User: The target is a rhomboid family intramembrane serine protease from Phocaeicola: MKMRYSMGLYLCMTVLLPYHEFLSGSHWLYMFGHAGWLHYLLNGMAWAFLWKVITPARTLVAWIFAVGISFFIPSGSPVIGWSVIIYYYTGLCLSSMDGGRRNRLFAITALGFFLPHIAGGYHAAMLAAGWILRKLEVGWQRTLK

The starting design is a 63-residue minibinder: PPYDEFFDALDRLADDRDRRAGSDPDARRRARDFRRTLELEMSYVRLLRELAESGEADIDAED

Predicted complex (target, then binder):
Amino acid sequence: MKMRYSMGLYLCMTVLLPYHEFLSGSHWLYMFGHAGWLHYLLNGMAWAFLWKVITPARTLVAWIFAVGISFFIPSGSPVIGWSVIIYYYTGLCLSSMDGGRRNRLFAITALGFFLPHIAGGYHAAMLAAGWILRKLEVGWQRTLK
Amino acid sequence: PPYDEFFDALDRLADDRDRRAGSDPDARRRARDFRRTLELEMSYVRLLRELAESGEADIDAED
Repeated sequence: MKMRYSMGLYLCMTVLLPYHEFLSGSHWLYMFGHAGWLHYLLNGMAWAFLWKVITPARTLVAWIFAVGISFFIPSGSPVIGWSVIIYYYTGLCLSSMDGGRRNRLFAITALGFFLPHIAGGYHAAMLAAGWILRKLEVGWQRTLK
Repeated sequence: PPYDEFFDALDRLADDRDRRAGSDPDARRRARDFRRTLELEMSYVRLLRELAESGEADIDAED
């Protein structure tokens, strides 16, 4: 079920590829657009590797955070792509990560600030949001026991 | 490994764009930015593959 949901959601976004310029102008929809097939395929691979952690509820929360940060984090060029959602999910896994892998992730995130087509601030904010939300999830589960 | 062949193809794509840029300074800058962006994205995808293979992405396994 989880793999079918995650695959189905991403594959449906294929129909949005022609509309990427319109989507990049929207606080509500920019994460659904991609500038080209390569960008879409690379995000699709990343998304597929996270299939075990993906749920509809987490995706809704990720979308809410991605919308929210777009009102506060400035960008010199339009932001587009599912990577903001993918970074949120990576953040959910931060506490489970080996330290070496975590350091590589931090380096990758930091390097994004120096590349003109990478929304580094968005990625860092979503990574932090995922990390915080995982701590809240675990804390909530402990309260219910 | 299938991922290695795919990443090799992306490296050739970046090489082709660098070759097509010629001597035009703007085209050369765009080709360089494309390659750097691609390399960073590939590094992230590789990291997530490793995360999946290690079981670190299975955060709900103890529920």

Where do they meet?

Reply: The binder's helix 2 lies across a largely hydrophobic, helical surface and reaches the target's loop at Leu115 to Ile118. Helix 1 rests near target Met45, and the binder's acidic tail meets lysines and arginines. All structures and binding outcomes here are predictions from a modeled interface, not measurements. Each trial is compared with the parent sequence, the best design so far.

User: What do Leu13→Gln and Asp58→Thr do to the binder?

Reply: Leu13, in helix 1, grazes target Leu38, while Asp58, in the tail, forms a salt bridge with target Lys52. The pair is predicted to diminish binding. Gln13 remains peripheral, and Thr58 trades the bridge for a backbone hydrogen bond to target Ser96. Binder Asp60 also loses two salt bridges, so the tail may be less well anchored.

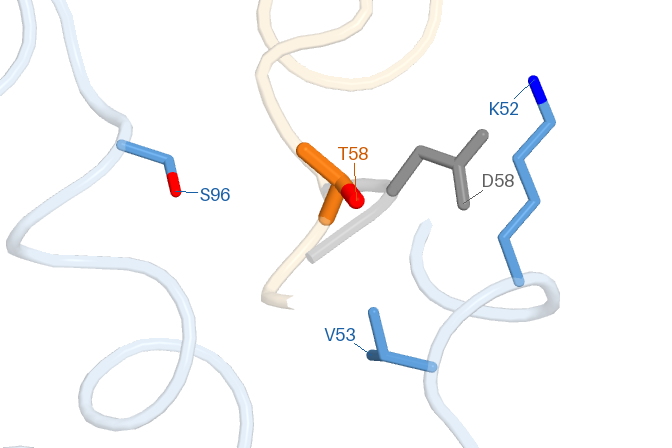
Asp58→Thr near target Lys52 and Ser96, with the old side chain gray, the new one orange and target residues blue. Here and below, any dashes link polar atoms that lie close in one sampled model; a bond that most other predictions lack is treated as absent in the text.

User: What about Glu56→Thr with Asp58→Gln?

Reply: Glu56, also in the tail, touches target Ser96, Met97 and Asp98 and pairs with Arg101; Asp58 pairs with target Lys52. Predicted affinity holds steady. Thr56 keeps Ser96 and Met97, and Gln58 still rests against Lys52. Both salt bridges vanish, suggesting that neither is essential.

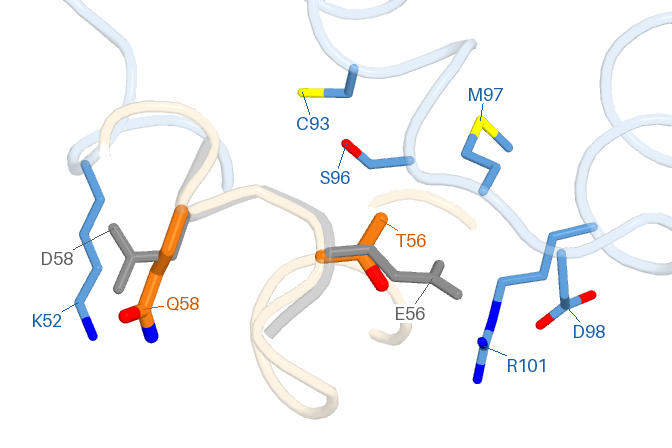
Glu56→Thr and Asp58→Gln near target Lys52, Met97 and Arg101.

User: And Asp33→Gln, Leu47→Met and Ile59→Val?

Reply: In helix 2, Asp33 touches target Pro116, and Leu47 meets Arg101, Arg104 and Leu105. The tail's Ile59 contacts target Val53, Leu92, Cys93 and Arg134. Predicted binding is about the same. Gln33 only skims the target, but Met47 keeps the same partners and Val59 gives up just Leu92, so similar hydrophobic side chains seem to suffice.

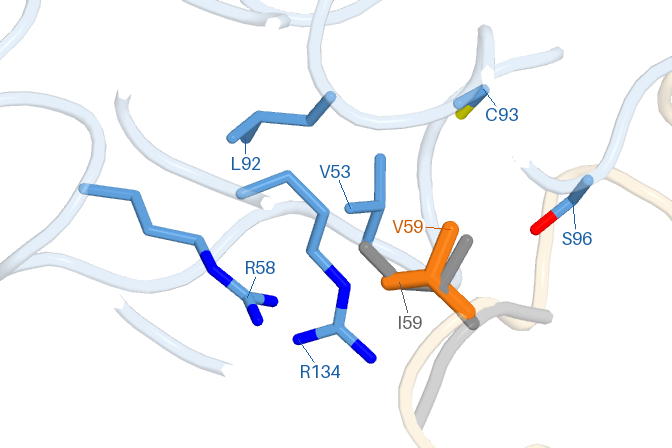
Ile59→Val among target Val53, Leu92, Cys93 and Arg134.

User: How do Thr37→Glu, Leu40→Asn and Ala52→Tyr fare?

Reply: All sit in helix 2. Thr37 touches target Ile118, Leu40 meets Ile108, Leu111 and Leu115, and Ala52 touches Phe49. Predicted affinity rises, and this becomes the parent sequence. Glu37 stretches along target residues 115 to 118, hydrogen bonding to the side chain and backbone of His117. Asn40 bonds to the backbone of target Ile108, and Tyr52 adds Trp51 and Lys52. Longer reach and new hydrogen bonds probably help, though the three effects are not separated.

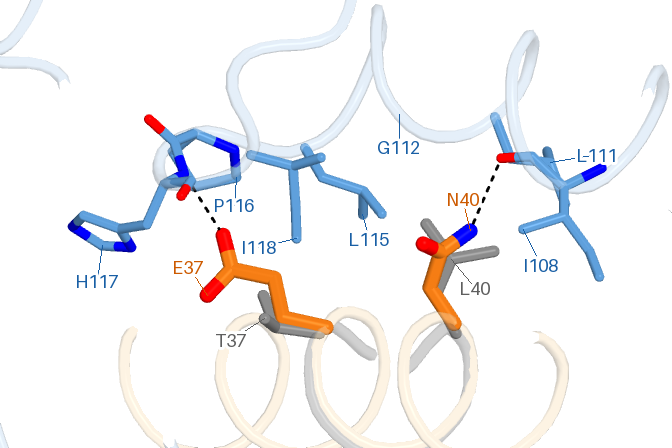
Leu40→Asn and Thr37→Glu near target Ile108, Leu115 and His117.

User: What follows from Leu38→Val, Asn40→Tyr and Tyr44→Ser?

Reply: Binder Leu38 is marginal, and Asn40 bonds to target Ile108. Tyr44, in helix 2, lies against target Ile86, Tyr87 and Leu105, with hydrogen bonds to Thr90 and the Ile86 backbone. This is a poorer predicted binder. Val38 stays marginal and Tyr40 gains bonds to target Tyr87 and His123, but Ser44 hardly reaches anything. Emptying that hydrophobic space likely outweighs the gains.

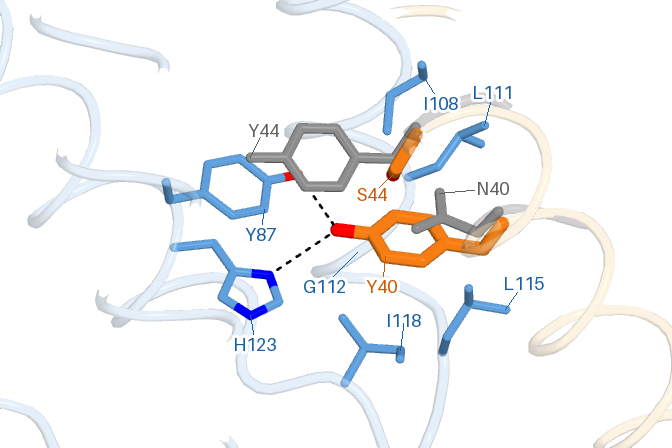
Asn40→Tyr and Tyr44→Ser near target Tyr87, Ile108 and His123.

User: What about Tyr44→Leu with Tyr52→Ala?

Reply: Tyr44 occupies that same space, while Tyr52 covers target Phe49, Trp51 and Lys52. Predicted affinity is essentially unchanged. Leu44 retains only target Tyr87, and Ala52 only Phe49. Leucine may supply enough hydrophobic bulk where serine cannot, and the ring at 52 looks dispensable.

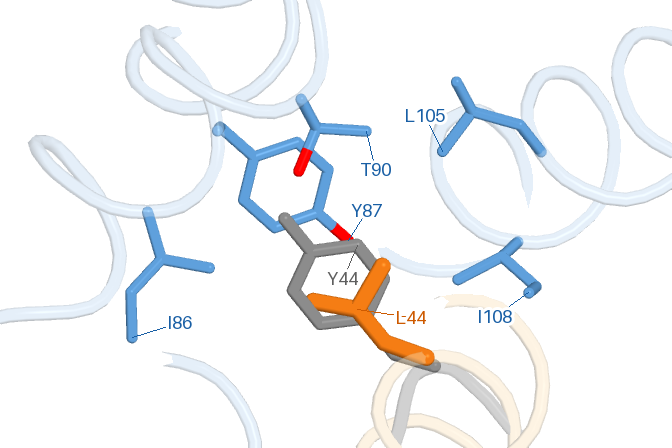
Tyr44→Leu among target Ile86, Tyr87, Thr90 and Leu105.

User: And Phe7→Tyr, Glu37→Gln and Glu41→Tyr?

Reply: Phe7, in helix 1, rests on target Met45, and Glu37 bonds to His117. Glu41, in helix 2, brushes target Leu42, Asn43 and Ile118. Predicted affinity falls. Tyr7 has no stable contact, and Gln37 exchanges His117 for a bond to the Pro116 backbone. Either loss could offset Tyr41's packing on target Leu42 and its bond to Asn43.

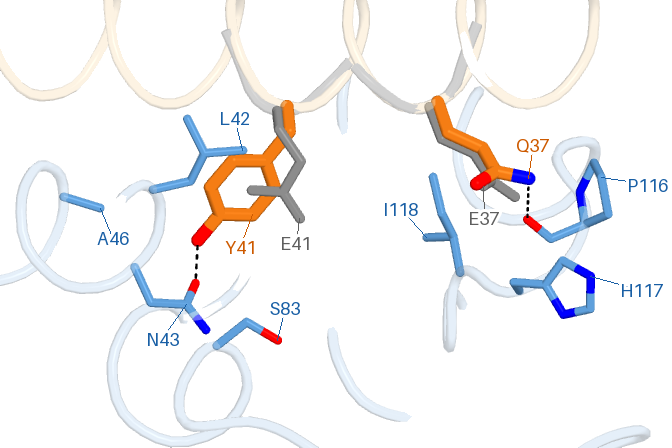
Glu37→Gln and Glu41→Tyr near target Leu42, Asn43, Pro116 and His117.

User: What happens with Asn40→Leu and Glu56→Asp?

Reply: Asn40 bonds to the backbone of target Ile108, and Glu56 spans Ser96 to Asp98 and pairs with Arg101. Predicted binding stays level. Leu40 recovers its hydrophobic contacts, apparently a fair exchange for the hydrogen bond. The shorter Asp56 keeps target Ser96 and the salt bridge.

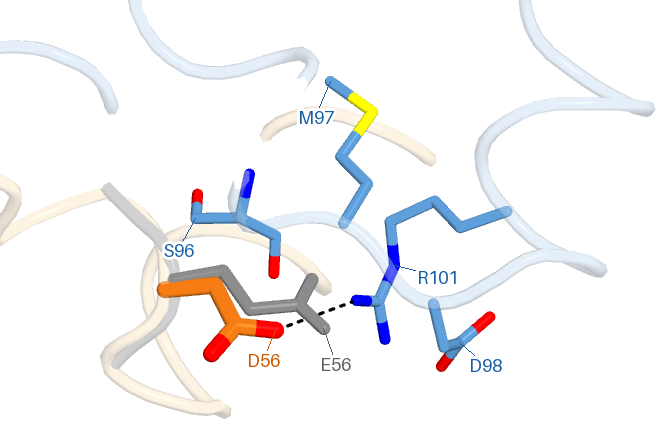
Glu56→Asp beside target Ser96, Met97, Asp98 and Arg101.

User: And Arg36→Ala with Glu56→Leu?

Reply: Arg36, in helix 2, grazes target Leu115, while Glu56 has its bridge to Arg101. The result is a comparable predicted binder. Ala36 remains peripheral, and Leu56 leans on Arg101 while keeping a backbone bond to target Ser96. Position 56 again seems to need no charge.

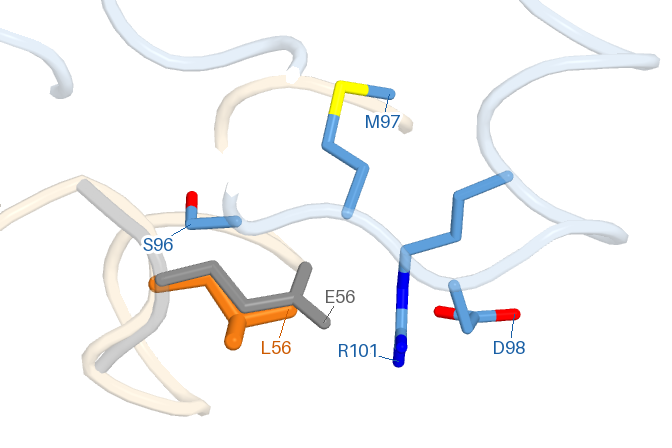
Glu56→Leu near target Ser96 and Arg101.

User: What do Glu37→Ser and Ile59→Met do?

Reply: Glu37 lies along the target's His117 loop. Ile59 sits among target Val53, Leu92, Cys93 and Arg134, its backbone bonded to the last. Together the substitutions are predicted to diminish binding. Ser37 is probably too short to hold the loop, and Met59 loses both Cys93 and the backbone bond. Either could be responsible.

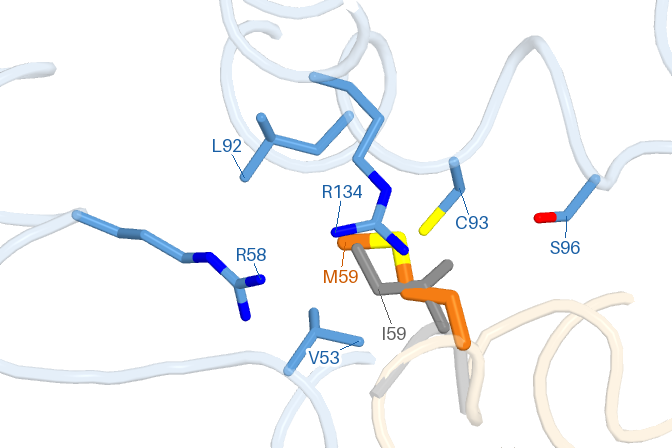
Ile59→Met among target Val53, Leu92, Cys93 and Arg134.

User: What about Leu48→Ile and Glu50→Asp?

Reply: Both are in helix 2. Leu48 nestles among target Ala46, Phe49, Leu50 and Thr90, and Glu50 pairs with Arg101 and Arg104. Predicted affinity shows little change. Ile48 keeps Ala46 and Leu50, and Asp50 keeps Arg104. Preserving the hydrophobic and acidic character may be enough.

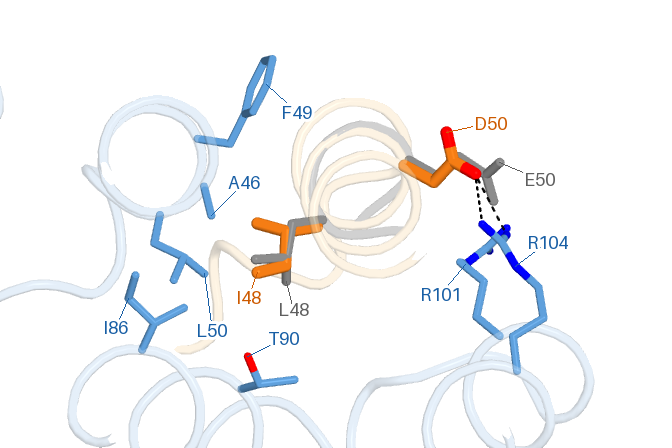
Leu48→Ile and Glu50→Asp near target Ala46, Leu50 and Arg104.

User: And Asp33→Asn, Glu50→Asn and Leu51→Phe?

Reply: Asp33 touches target Pro116, and Glu50 bridges the two arginines. Leu51, late in helix 2, meets target Cys93, Met97 and Arg101. Predicted binding is much as before. Asn33 keeps Pro116, Asn50 hydrogen bonds to Arg101, and Phe51 adds target Ser96. Those last two contacts may compensate for the missing salt bridges.

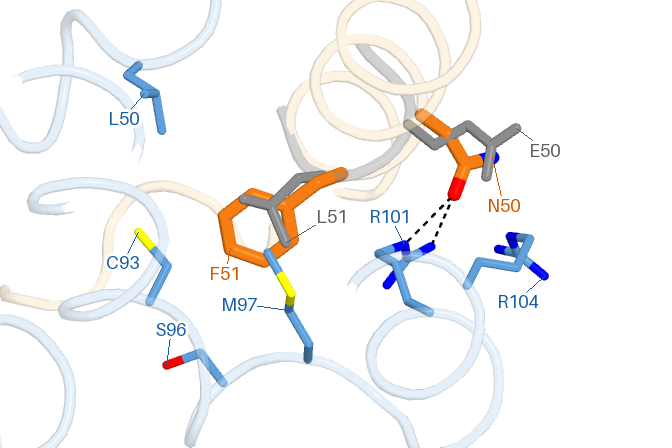
Leu51→Phe and Glu50→Asn near target Cys93, Ser96, Met97 and Arg101.

User: What if the charges reverse, with Glu37→Arg and Glu41→Lys?

Reply: Glu37 bonds to target His117, and Glu41 lightly touches Leu42 and Asn43. Predicted affinity remains similar. Arg37 lies on His117 and Ile118 without the hydrogen bonds, while Lys41 packs against Leu42 and bonds to Asn43. An acid at 37 therefore seems optional, at least alongside Lys41.

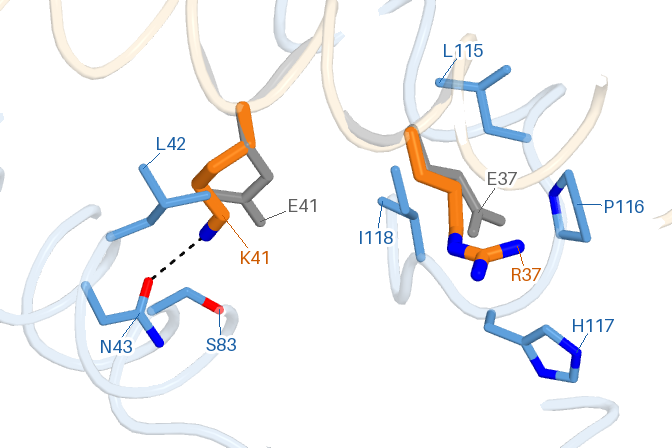
Glu37→Arg and Glu41→Lys near target Leu42, Asn43, His117 and Ile118.

User: How do Phe6→Leu, Asp33→Asn and Leu48→Phe fare?

Reply: Phe6, in helix 1, covers target Leu41 and Met45. Asp33 touches target Pro116, and Leu48 sits between Ala46, Phe49, Leu50 and Thr90. They make a poorer predicted binder. Leu6 loses Leu41, while Asn33 changes little. Phe48 adds target Ile86, but binder Tyr44 loses its bond to that residue and its contact with Leu105. Crowding at 48 or thinner packing at 6 could explain it.

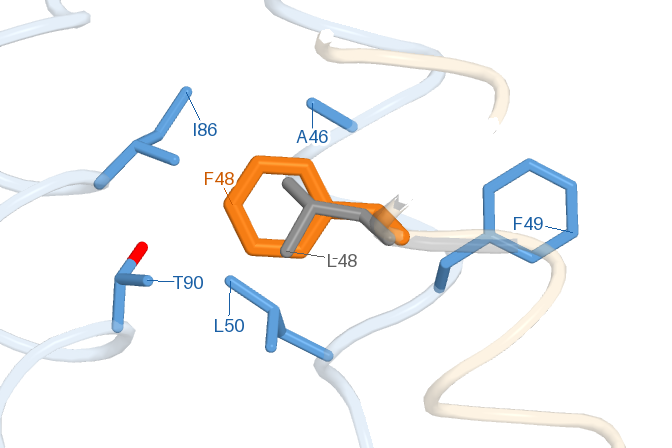
Leu48→Phe among target Ala46, Phe49, Leu50, Ile86 and Thr90.

User: And Phe6→Tyr, Glu37→Asp and Glu50→Ser?

Reply: Phe6 covers target Leu41 and Met45, Glu37 spans the His117 loop, and Glu50 pairs with Arg101 and Arg104. Predicted affinity falls. Tyr6 loses Leu41, and Ser50 scarcely reaches the arginines. Asp37 keeps one bond to His117 but leaves Leu115 and Pro116. With contact reduced at all three places, the cost may be shared.

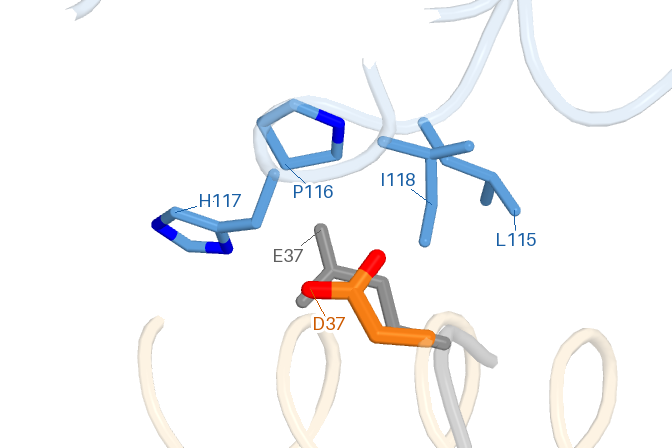
Glu37→Asp beside target Leu115, Pro116, His117 and Ile118.

User: What about Ser43→Asp with Leu48→Met?

Reply: Ser43, in helix 2, touches target Ile108, and Leu48 contacts Ala46, Phe49, Leu50 and Thr90. The pair is predicted to boost binding and joins the parent sequence. Both keep the same partners, so their contacts do not explain the gain. Flexible methionine may fit more comfortably, and nearby binder Tyr44 picks up target Ala46 and Ile108, but neither substitution is tested alone.

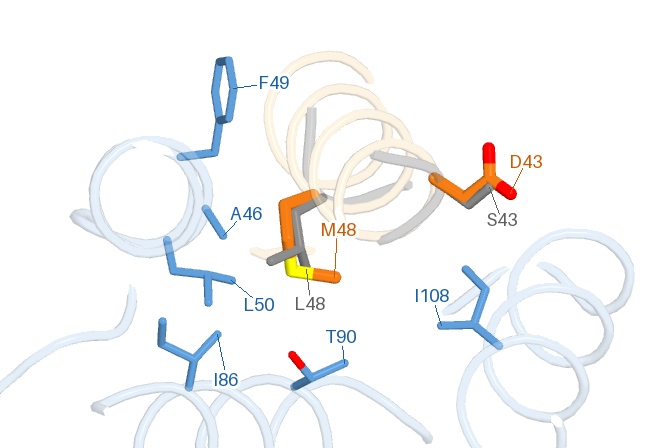
Leu48→Met and Ser43→Asp near target Phe49, Leu50, Thr90 and Ile108.

User: What do Tyr3→Met, Tyr44→Phe and Ile59→Pro do?

Reply: Tyr3, in helix 1, rests on target Met45 and Phe49. Tyr44 contacts target Ala46, Ile86, Tyr87, Leu105 and Ile108 and bonds to Thr90, while Ile59 meets Val53, Leu92, Cys93 and Arg134. Predicted affinity rises, and all three are kept. Met3 and Phe44 preserve the packing, although the Thr90 bond goes. Pro59 retains Val53 and Arg134, including the backbone bond, and binder Asp60 gains a salt bridge to Arg134. Shedding hydroxyls may suit these greasy surfaces, and proline may steady the tail, but the credit cannot be divided.

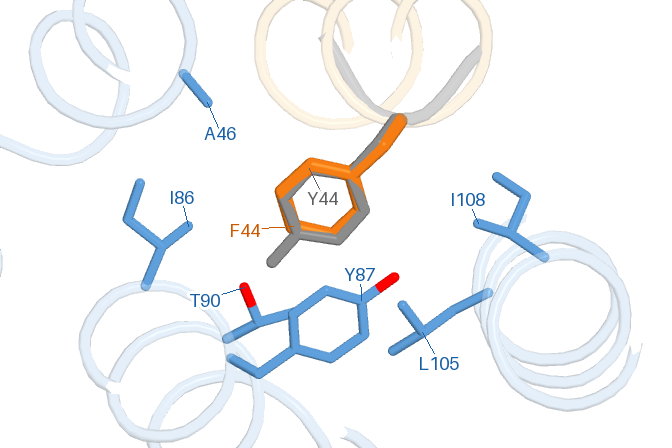
Tyr44→Phe among target Ala46, Ile86, Tyr87, Thr90, Leu105 and Ile108.

User: Which design is best overall?

Reply: That last one, a far better predicted binder than the start, with a confidently modeled interface. It carries Tyr3→Met, Thr37→Glu, Leu40→Asn, Ser43→Asp, Tyr44→Phe, Leu48→Met, Ala52→Tyr and Ile59→Pro: PPMDEFFDALDRLADDRDRRAGSDPDARRRARDFRRELENEMDFVRLMRELYESGEADPDAED

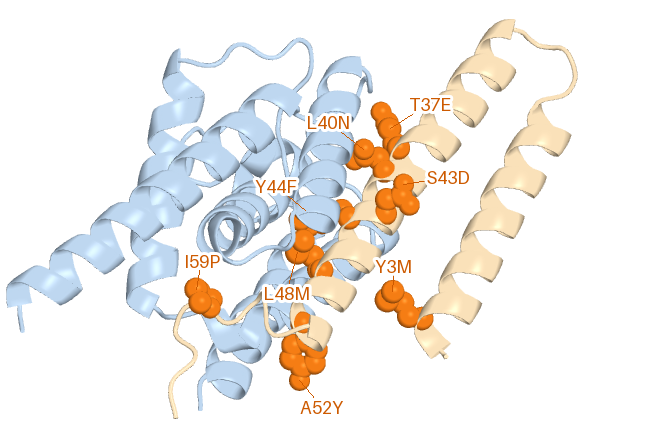
The final complex, with the target pale blue, the binder pale orange and side chains that differ from the start as orange spheres.

User: What does this target want from a binder?

Reply: The predictions favor a hydrophobic center, with a sizable side chain such as phenylalanine at binder position 44, against target Ile86, Tyr87 and Leu105, and an aliphatic one such as methionine at 48. Phenylalanines at binder positions 6 and 7 cover the region around target Met45. At 37 they favor a long side chain reaching target His117, especially glutamate, though arginine is tolerated alongside Lys41. At 59 they favor proline, isoleucine or valine, each keeping the backbone bond to target Arg134. Position 50 suits an acid or asparagine facing the target's arginines, while 33, 36, 52 and 56 appear forgiving.

Since substitutions always come in groups, the cautions are inferences. The predictions disfavor designs with serine at 44 or 50, serine, aspartate or glutamine at 37, phenylalanine at 48, methionine at 59, or the tested replacements for Phe6 and Phe7.